The target is a sensor histidine kinase from Actinomyces, possibly a single domain of it.

Target sequence: MSDDVAAAGFDVVFRRVGQDAPSRLQATTLSRAAREMGANIVRHADRARPVTLTLTLGPDVIRLVSTNGIAEDAPRLPRSGTGIVGMRERLAAIEGTLTTLAEDGAWMVAATIPLDPPRPTPLERIP

Starting binder sequence: NEREIRREMRRIKRKLKDRLKEKGVNPDIFQAFYFYALHLALEAAGDPEKAKLRIEEFKKVAEAMLNLPAEEVERILQ

Predicted starting complex, target first:
Amino acid sequence: MSDDVAAAGFDVVFRRVGQDAPSRLQATTLSRAAREMGANIVRHADRARPVTLTLTLGPDVIRLVSTNGIAEDAPRLPRSGTGIVGMRERLAAIEGTLTTLAEDGAWMVAATIPLDPPRPTPLERIP
Amino acid sequence: NEREIRREMRRIKRKLKDRLKEKGVNPDIFQAFYFYALHLALEAAGDPEKAKLRIEEFKKVAEAMLNLPAEEVERILQ
């Protein structure tokens, strides 16, 4: 993902938080989401503004979050395009979600996969 | 209660964004940090105590950035 975006001329800032390993299915799903996020950035983002990508590999959650500036000549925000719909469906298949935010001429996409190993929950284990 | 979370997060952002820009912090990098924090706070909308903690963490980190040189802030955010 970041290589394709950098090759298109974007300044990419990448940050990794945490060290937990995803399952193979989670990694594959995230990789496909990352490719679609990259394609959307190349099509719609303002090349004069940096792209930020944050990968969180925590014990309770995996997140892949990107933020970019919105190009003035972009026809539409990609929130309702076929790529967004497909990413949302792929994430939902593994109980993940896709969230988008738009504010101040900037766009965010967040892919979130909750990690639900056998752990205390509010329903079963109240301290 | 997403509306209240968005209002409070935006208030904190507006208060600090111009001051960080004046110190030389790239406003687009701060925007990305804000979006990540806003996403976390909205994710916790069903748990007011958790949402409050996430809002307060954003505020603390952003305020701490005002006390650091701009190059250090951008290094931390990257």

All structures, and all gains, losses and ties in binding, are computed rather than measured.

## Design 1

Checked in silico against the starting binder, the first baseline, p.Phe35Val with p.Leu40Glu looks like a large downgrade. No reliable pose emerges. In binder helix 2, Phe35 originally covers a target patch including Thr67, Leu101, Ala106 and Met108, while Leu40 lies against target Arg63. Valine may fill too little of that patch, but the added charge at 40 could also contribute. Both mutations are dropped.

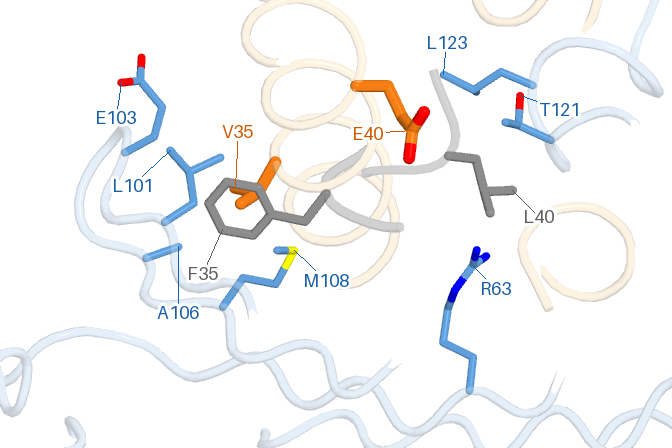
Binder p.Phe35Val and p.Leu40Glu near target Arg63, Leu101 and Met108, with old side chains gray, new ones orange and target residues blue. Here and below, any dashes link polar atoms that lie close in one sampled model; the description keeps to bonds found in a majority of the models.

## Design 2

Binding is evaluated for p.Tyr34Phe, p.Phe35Ala, p.Tyr36Trp and p.Glu43Gln, which together are predicted to hurt it severely. The binder cannot be placed with confidence. These helix 2 mutations remove the hydroxyls that hydrogen-bond to target Glu103 and Thr56, the ring at 35, and the charge that pairs with target Arg63. Their effects cannot be separated, and the baseline stands.

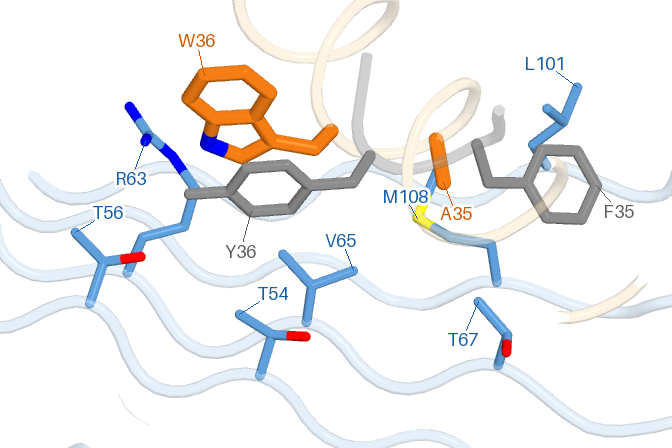
Binder p.Phe35Ala and p.Tyr36Trp near target Thr54, Thr56, Val65 and Met108.

## Design 3

It would seem that p.Arg6Tyr, p.Glu22Lys, p.Gln31Met and p.Phe35Leu leave predicted affinity higher. Binder Met31 extends the glutamine's contact with target Ala106 to Glu103 and Asp104. Leu35 covers less than phenylalanine but keeps target Glu103, Ala106 and Met108, suggesting that an aromatic ring is unnecessary. In helix 1, Tyr6 only grazes the target and Lys22 makes no lasting contact. Binder Lys17 also gains a salt bridge to target Asp104, and binder Leu42 meets target Leu101. The credit is shared, and this becomes the baseline.

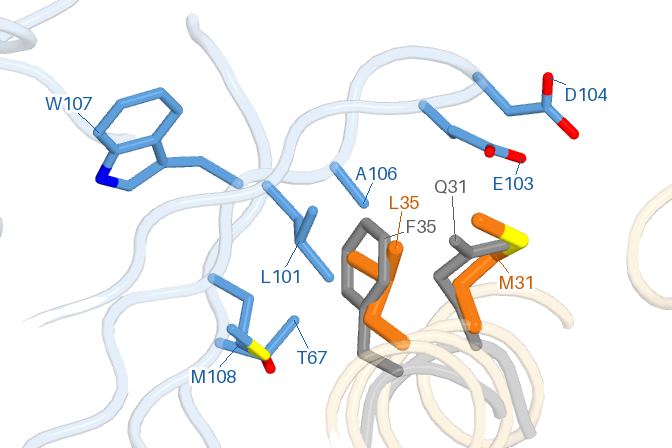
Binder p.Phe35Leu and p.Gln31Met near target Glu103, Asp104, Ala106 and Met108.

## Design 4

Modelled together, p.Leu35Asn and p.Glu43Ala look like a major downgrade. No dependable pose is found. Asparagine puts a short polar group where leucine meets target Ala106 and Met108, and alanine cannot form the salt bridge to target Arg63. Either loss could matter, and neither mutation is kept.

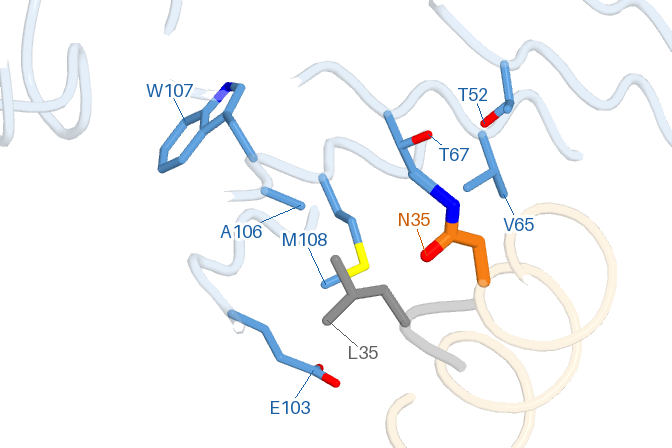
Binder p.Leu35Asn near target Thr67, Ala106 and Met108.

## Design 5

Binding is evaluated for p.Asp18Glu, which is predicted neither to help nor to hurt. This helix 1 position keeps its charge and has no steady target contact with either side chain. The baseline is unchanged.

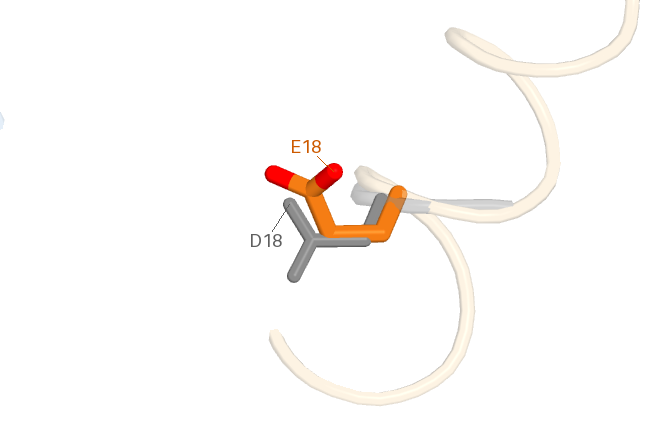
Binder p.Asp18Glu, with no target residue close enough to draw.

## Design 6

The pair p.His39Asn and p.Asn67Gly would seem to raise computed affinity. Binder His39 lies against target Thr99, Met108 and Ala110; the smaller Asn39 keeps Met108 and hydrogen-bonds to Thr99. Gly67 sits in a binder loop without target contact, where it may ease a turn.

Binder Tyr36 now reaches target Arg63, and in helix 3 Leu53 packs against target Asp60 while Arg54 forms a salt bridge to it. Binder Arg10, Lys17 and Ile29 lose contacts with target Glu103, Asp104 and Pro50, respectively. The binder may be settling slightly differently, and both mutations enter the baseline.

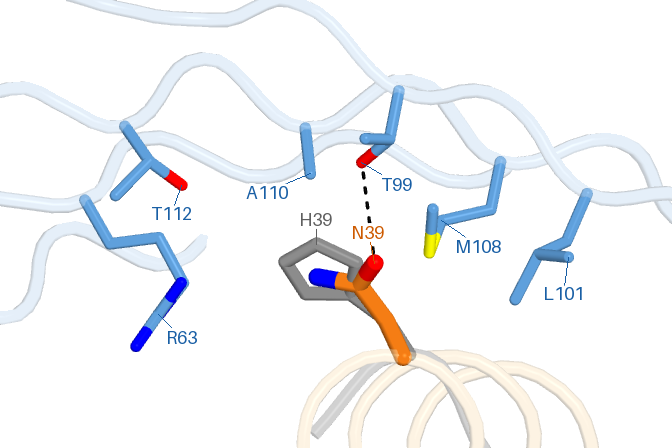
Binder p.His39Asn near target Thr99, Met108, Ala110 and Thr112.

## Design 7

Checked in silico, p.Glu43Thr with p.Met65Leu looks like a wash. Binder Thr43 gives up the salt bridge to target Arg63 and only brushes Thr99. In helix 3, Leu65 skims target Arg15 and Thr54 much as methionine does. The bridge from 43 thus appears dispensable here, which points suspicion toward the other mutations in designs 2 and 4. The baseline stays.

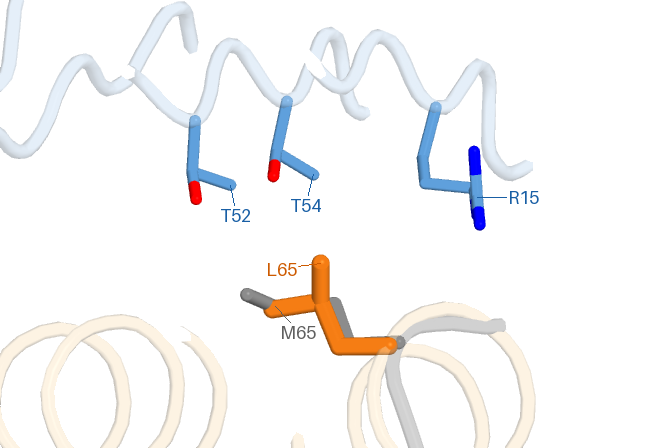
Binder p.Met65Leu near target Arg15, Thr52 and Thr54.

## Design 8

Binding is evaluated for p.Ile29Val, which has no clear predicted effect. The shorter helix 2 side chain loses contact with target Val13. Binder Met31 shifts from target Glu103 to Ala106, while binder Tyr34 picks up Glu103. The Val13 contact seems to matter little, and the mutation is not adopted.

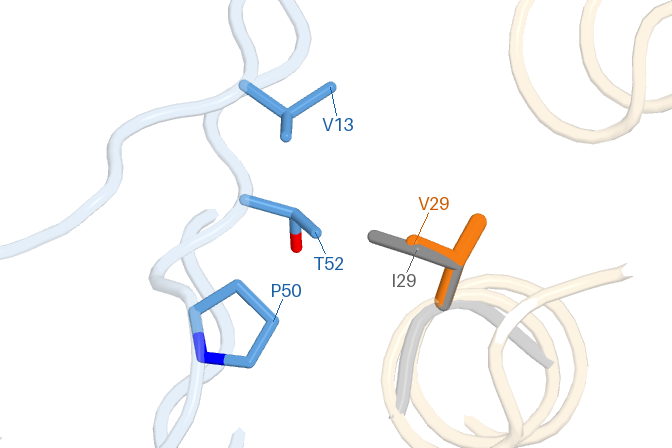
Binder p.Ile29Val near target Val13, Pro50 and Thr52.

## Design 9

It would seem that p.Val61Gln and p.Ala64His leave predicted affinity lower. In helix 3, Gln61 trades nonpolar packing on target Val17 for a hydrogen bond to Thr56. His64 lies against target Arg15 and Val17, but the backbone hydrogen bond from Ala64 to Arg15 disappears, as does the bond from binder Asn39 to target Thr99. Larger side chains may disturb the fit of this helix against the target's strands. Both are discarded.

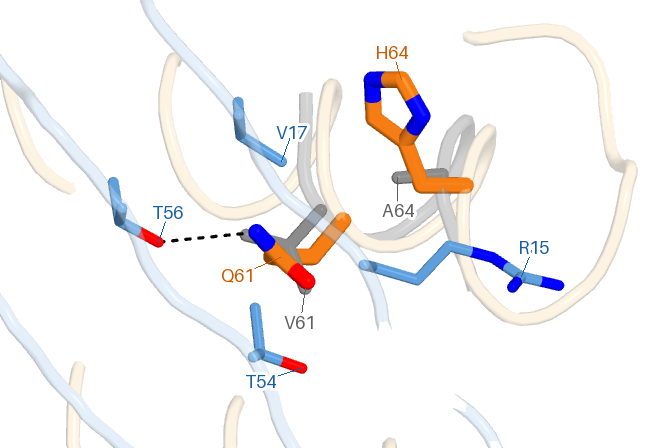
Binder p.Ala64His and p.Val61Gln near target Arg15, Val17 and Thr56.

## Design 10

Checked computationally, p.Glu74Leu looks like an upgrade. Neither side chain at this helix 4 position holds a target contact. Binder Met31 regains target Ala106, but it also does so in designs 8 and 9 without improvement, so the contacts do not explain the result. The mutation joins the baseline.

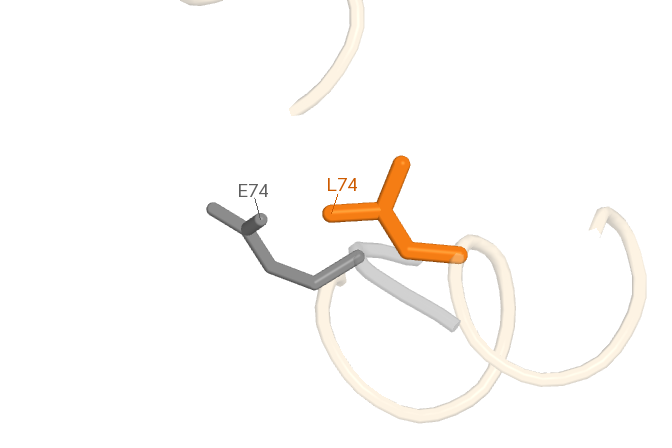
Binder p.Glu74Leu, with no target residue near enough to show.

## Design 11

Binding is evaluated for p.Tyr34Lys, p.Tyr36Phe, p.Arg54Gln and p.Val61Met, which are predicted to weaken it. Binder Phe36 retains target Val65 but loses the tyrosine's hydrogen bond to Thr56 and its packing on Thr54 and Arg63. Gln54 removes a like-charge approach to target Arg63, but also the salt bridge to Asp60. Binder Lys13 loses its bridge to target Glu103.

Position 34 stays marginal, while Met61 adds packing on target Val17 and Thr54. The polar losses plausibly outweigh such gains, though no mutation is isolated. The baseline holds.

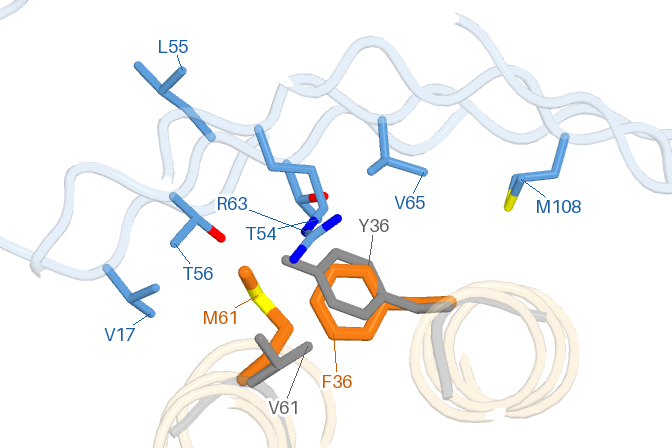
Binder p.Tyr36Phe and p.Val61Met near target Val17, Thr54, Thr56 and Val65.

## Design 12

On the present baseline, p.Asp18Glu would seem to leave computed affinity where it was. As in design 5, neither acid engages the target, and aspartate is retained.

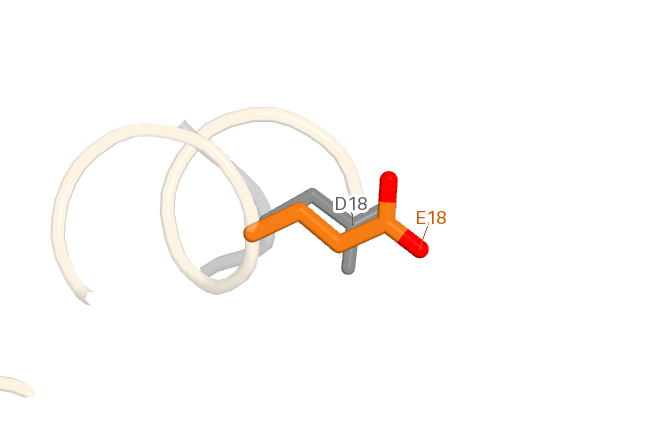
Binder p.Asp18Glu, again with no target residue within drawing range.

## Design 13

Checked in silico, p.Lys13Gln with p.Glu57Gln looks like a steep downgrade. In helix 1, Lys13 forms salt bridges to target Glu103 and Asp104, which Gln13 scarcely reaches. In helix 3, Gln57 still packs on target Thr56 but replaces the salt bridge to Arg63 with hydrogen bonds to Asp60 and Arg63. Neutral amides seem poor substitutes for charge at one or both sites. Neither is carried forward.

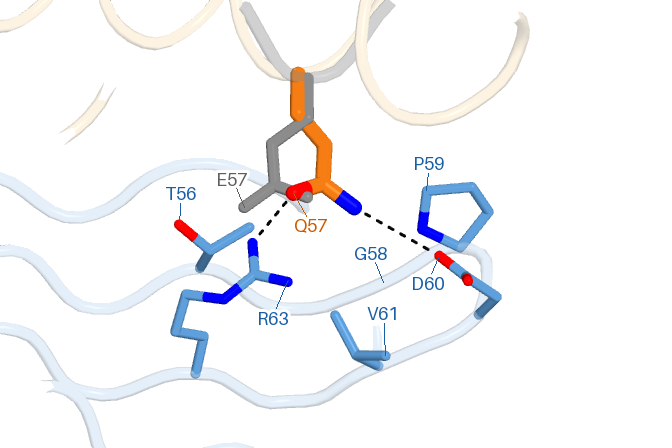
Binder p.Glu57Gln near target Thr56, Asp60 and Arg63.

## Design 14

Binding is evaluated for p.Asp28Glu and p.Leu35Tyr, which are predicted to hurt it greatly. Binder Glu28, in helix 2, preserves the salt bridge to target Arg49 and contact with Pro50. Tyr35 reaches further than leucine, adding target Thr67, Leu101 and a hydrogen bond to the Glu103 backbone. However, binder Met31 loses target Asp104 and Ala106, and binder Asn39 loses target Met108. Since phenylalanine fits the starting complex, the extra hydroxyl may be what unsettles these neighbours, although Glu28 cannot be excluded. The baseline remains.

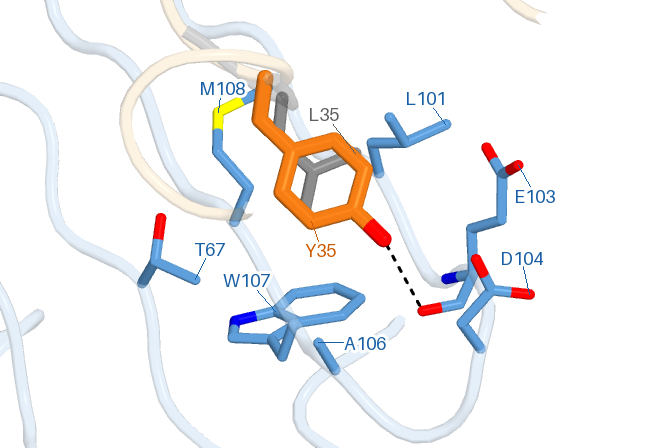
Binder p.Leu35Tyr near target Thr67, Leu101, Glu103 and Met108.

## Design 15

It would seem that p.Leu35Gln and p.Leu42Met leave modelled affinity lower. Binder Gln35 keeps target Ala106 and Met108 and adds a hydrogen bond to the Ala106 backbone, while Met42 loses a faint contact with target Leu101. The new bond may not repay the cost of stripping water from an amide on this nonpolar patch. Both leucines are kept.

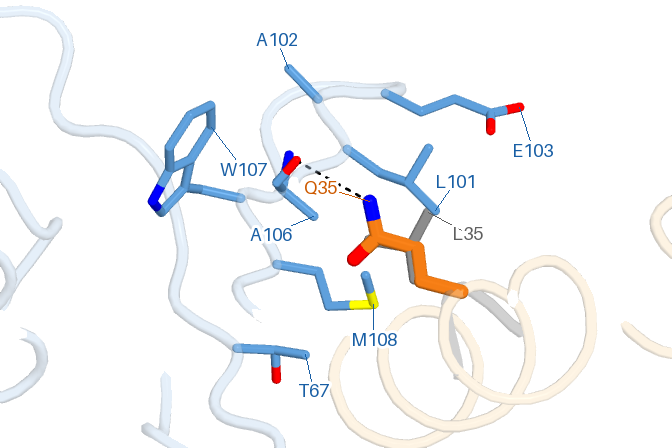
Binder p.Leu35Gln near target Leu101, Ala106 and Met108.

## Design 16

In the model, p.Pro48Glu looks like a wash. Neither proline nor glutamate at this helix 3 position makes steady contact with the target, so the new charge has no partner there. The baseline is retained.

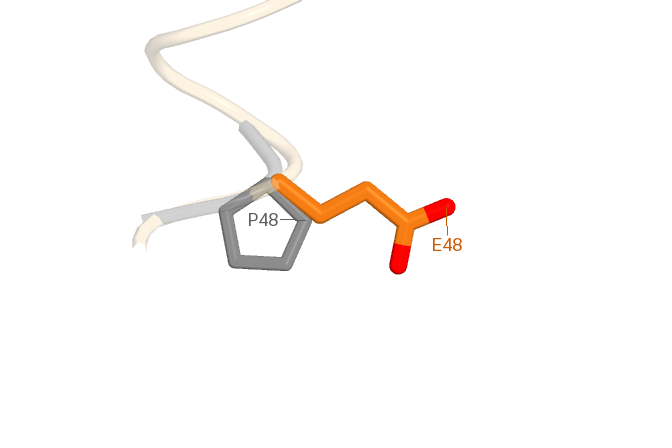
Binder p.Pro48Glu, with no target residue close enough to appear.

## Design 17

Binding is evaluated for p.Lys13Arg and p.Leu35Ile, which together are predicted to leave it about the same. Binder Arg13 preserves the salt bridges to target Glu103 and Asp104. Ile35 keeps target Ala106 and Met108 and adds Leu101, Ala102 and Glu103, while binder Met31 loses target Ala106 and binder Tyr36 loses target Arg63. Conserving charge at 13 and nonpolar bulk at 35 appears sufficient, and the extra contacts bring no net gain. The baseline is unchanged.

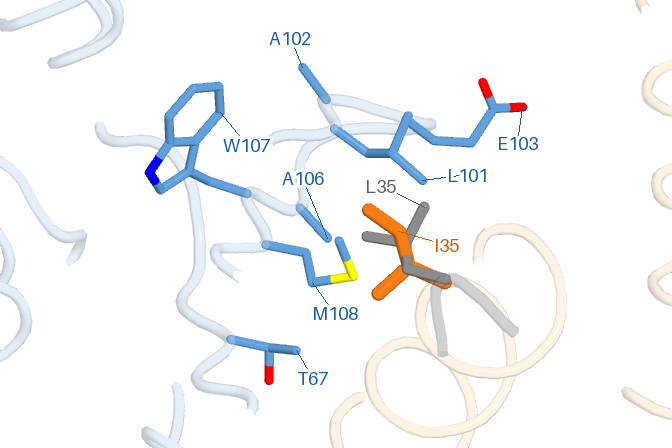
Binder p.Leu35Ile near target Leu101, Glu103, Ala106 and Met108.

## What the predictions favor

The best binder is design 10, carrying p.Arg6Tyr, p.Glu22Lys, p.Gln31Met, p.Phe35Leu, p.His39Asn, p.Asn67Gly and p.Glu74Leu. It is predicted to bind far better than the start, with a confidently modelled interface.

Final binder sequence: NEREIYREMRRIKRKLKDRLKKKGVNPDIFMAFYLYALNLALEAAGDPEKAKLRIEEFKKVAEAMLGLPAEEVLRILQ

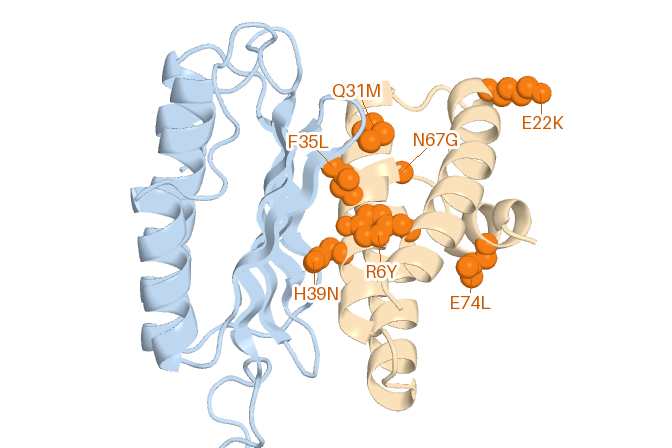
The final complex, with the target pale blue, the binder pale orange and side chains that differ from the start as orange spheres.

The predictions favor a binder whose helix 2 lies across the target's strands, with leucine or isoleucine at 35 against target Ala106 and Met108. Designs with much smaller or more polar residues there all fare worse, although each carries other mutations. Around it, the favored binder has Met31 at the target's Glu103–Ala106 turn, Ala32 on target Thr52 and Thr67, Leu38 on target Leu101, and Asn39 by target Thr99 and Met108. Binder Tyr36 offers a ring to target Val65 and a hydroxyl to target Thr56.

Complementary charges surround this centre: lysine or arginine at binder 13 for target Glu103 and Asp104, Asp28 for target Arg49, Arg54 for target Asp60, and Glu57 for target Arg63. The bridge from binder Glu43 appears less important. Near target Arg15 and Val17, the predictions favor keeping binder Val61 and Ala64 small. They argue against neutralising binder 13 and 57 together, and against trading nonpolar packing for a polar group merely to gain a hydrogen bond.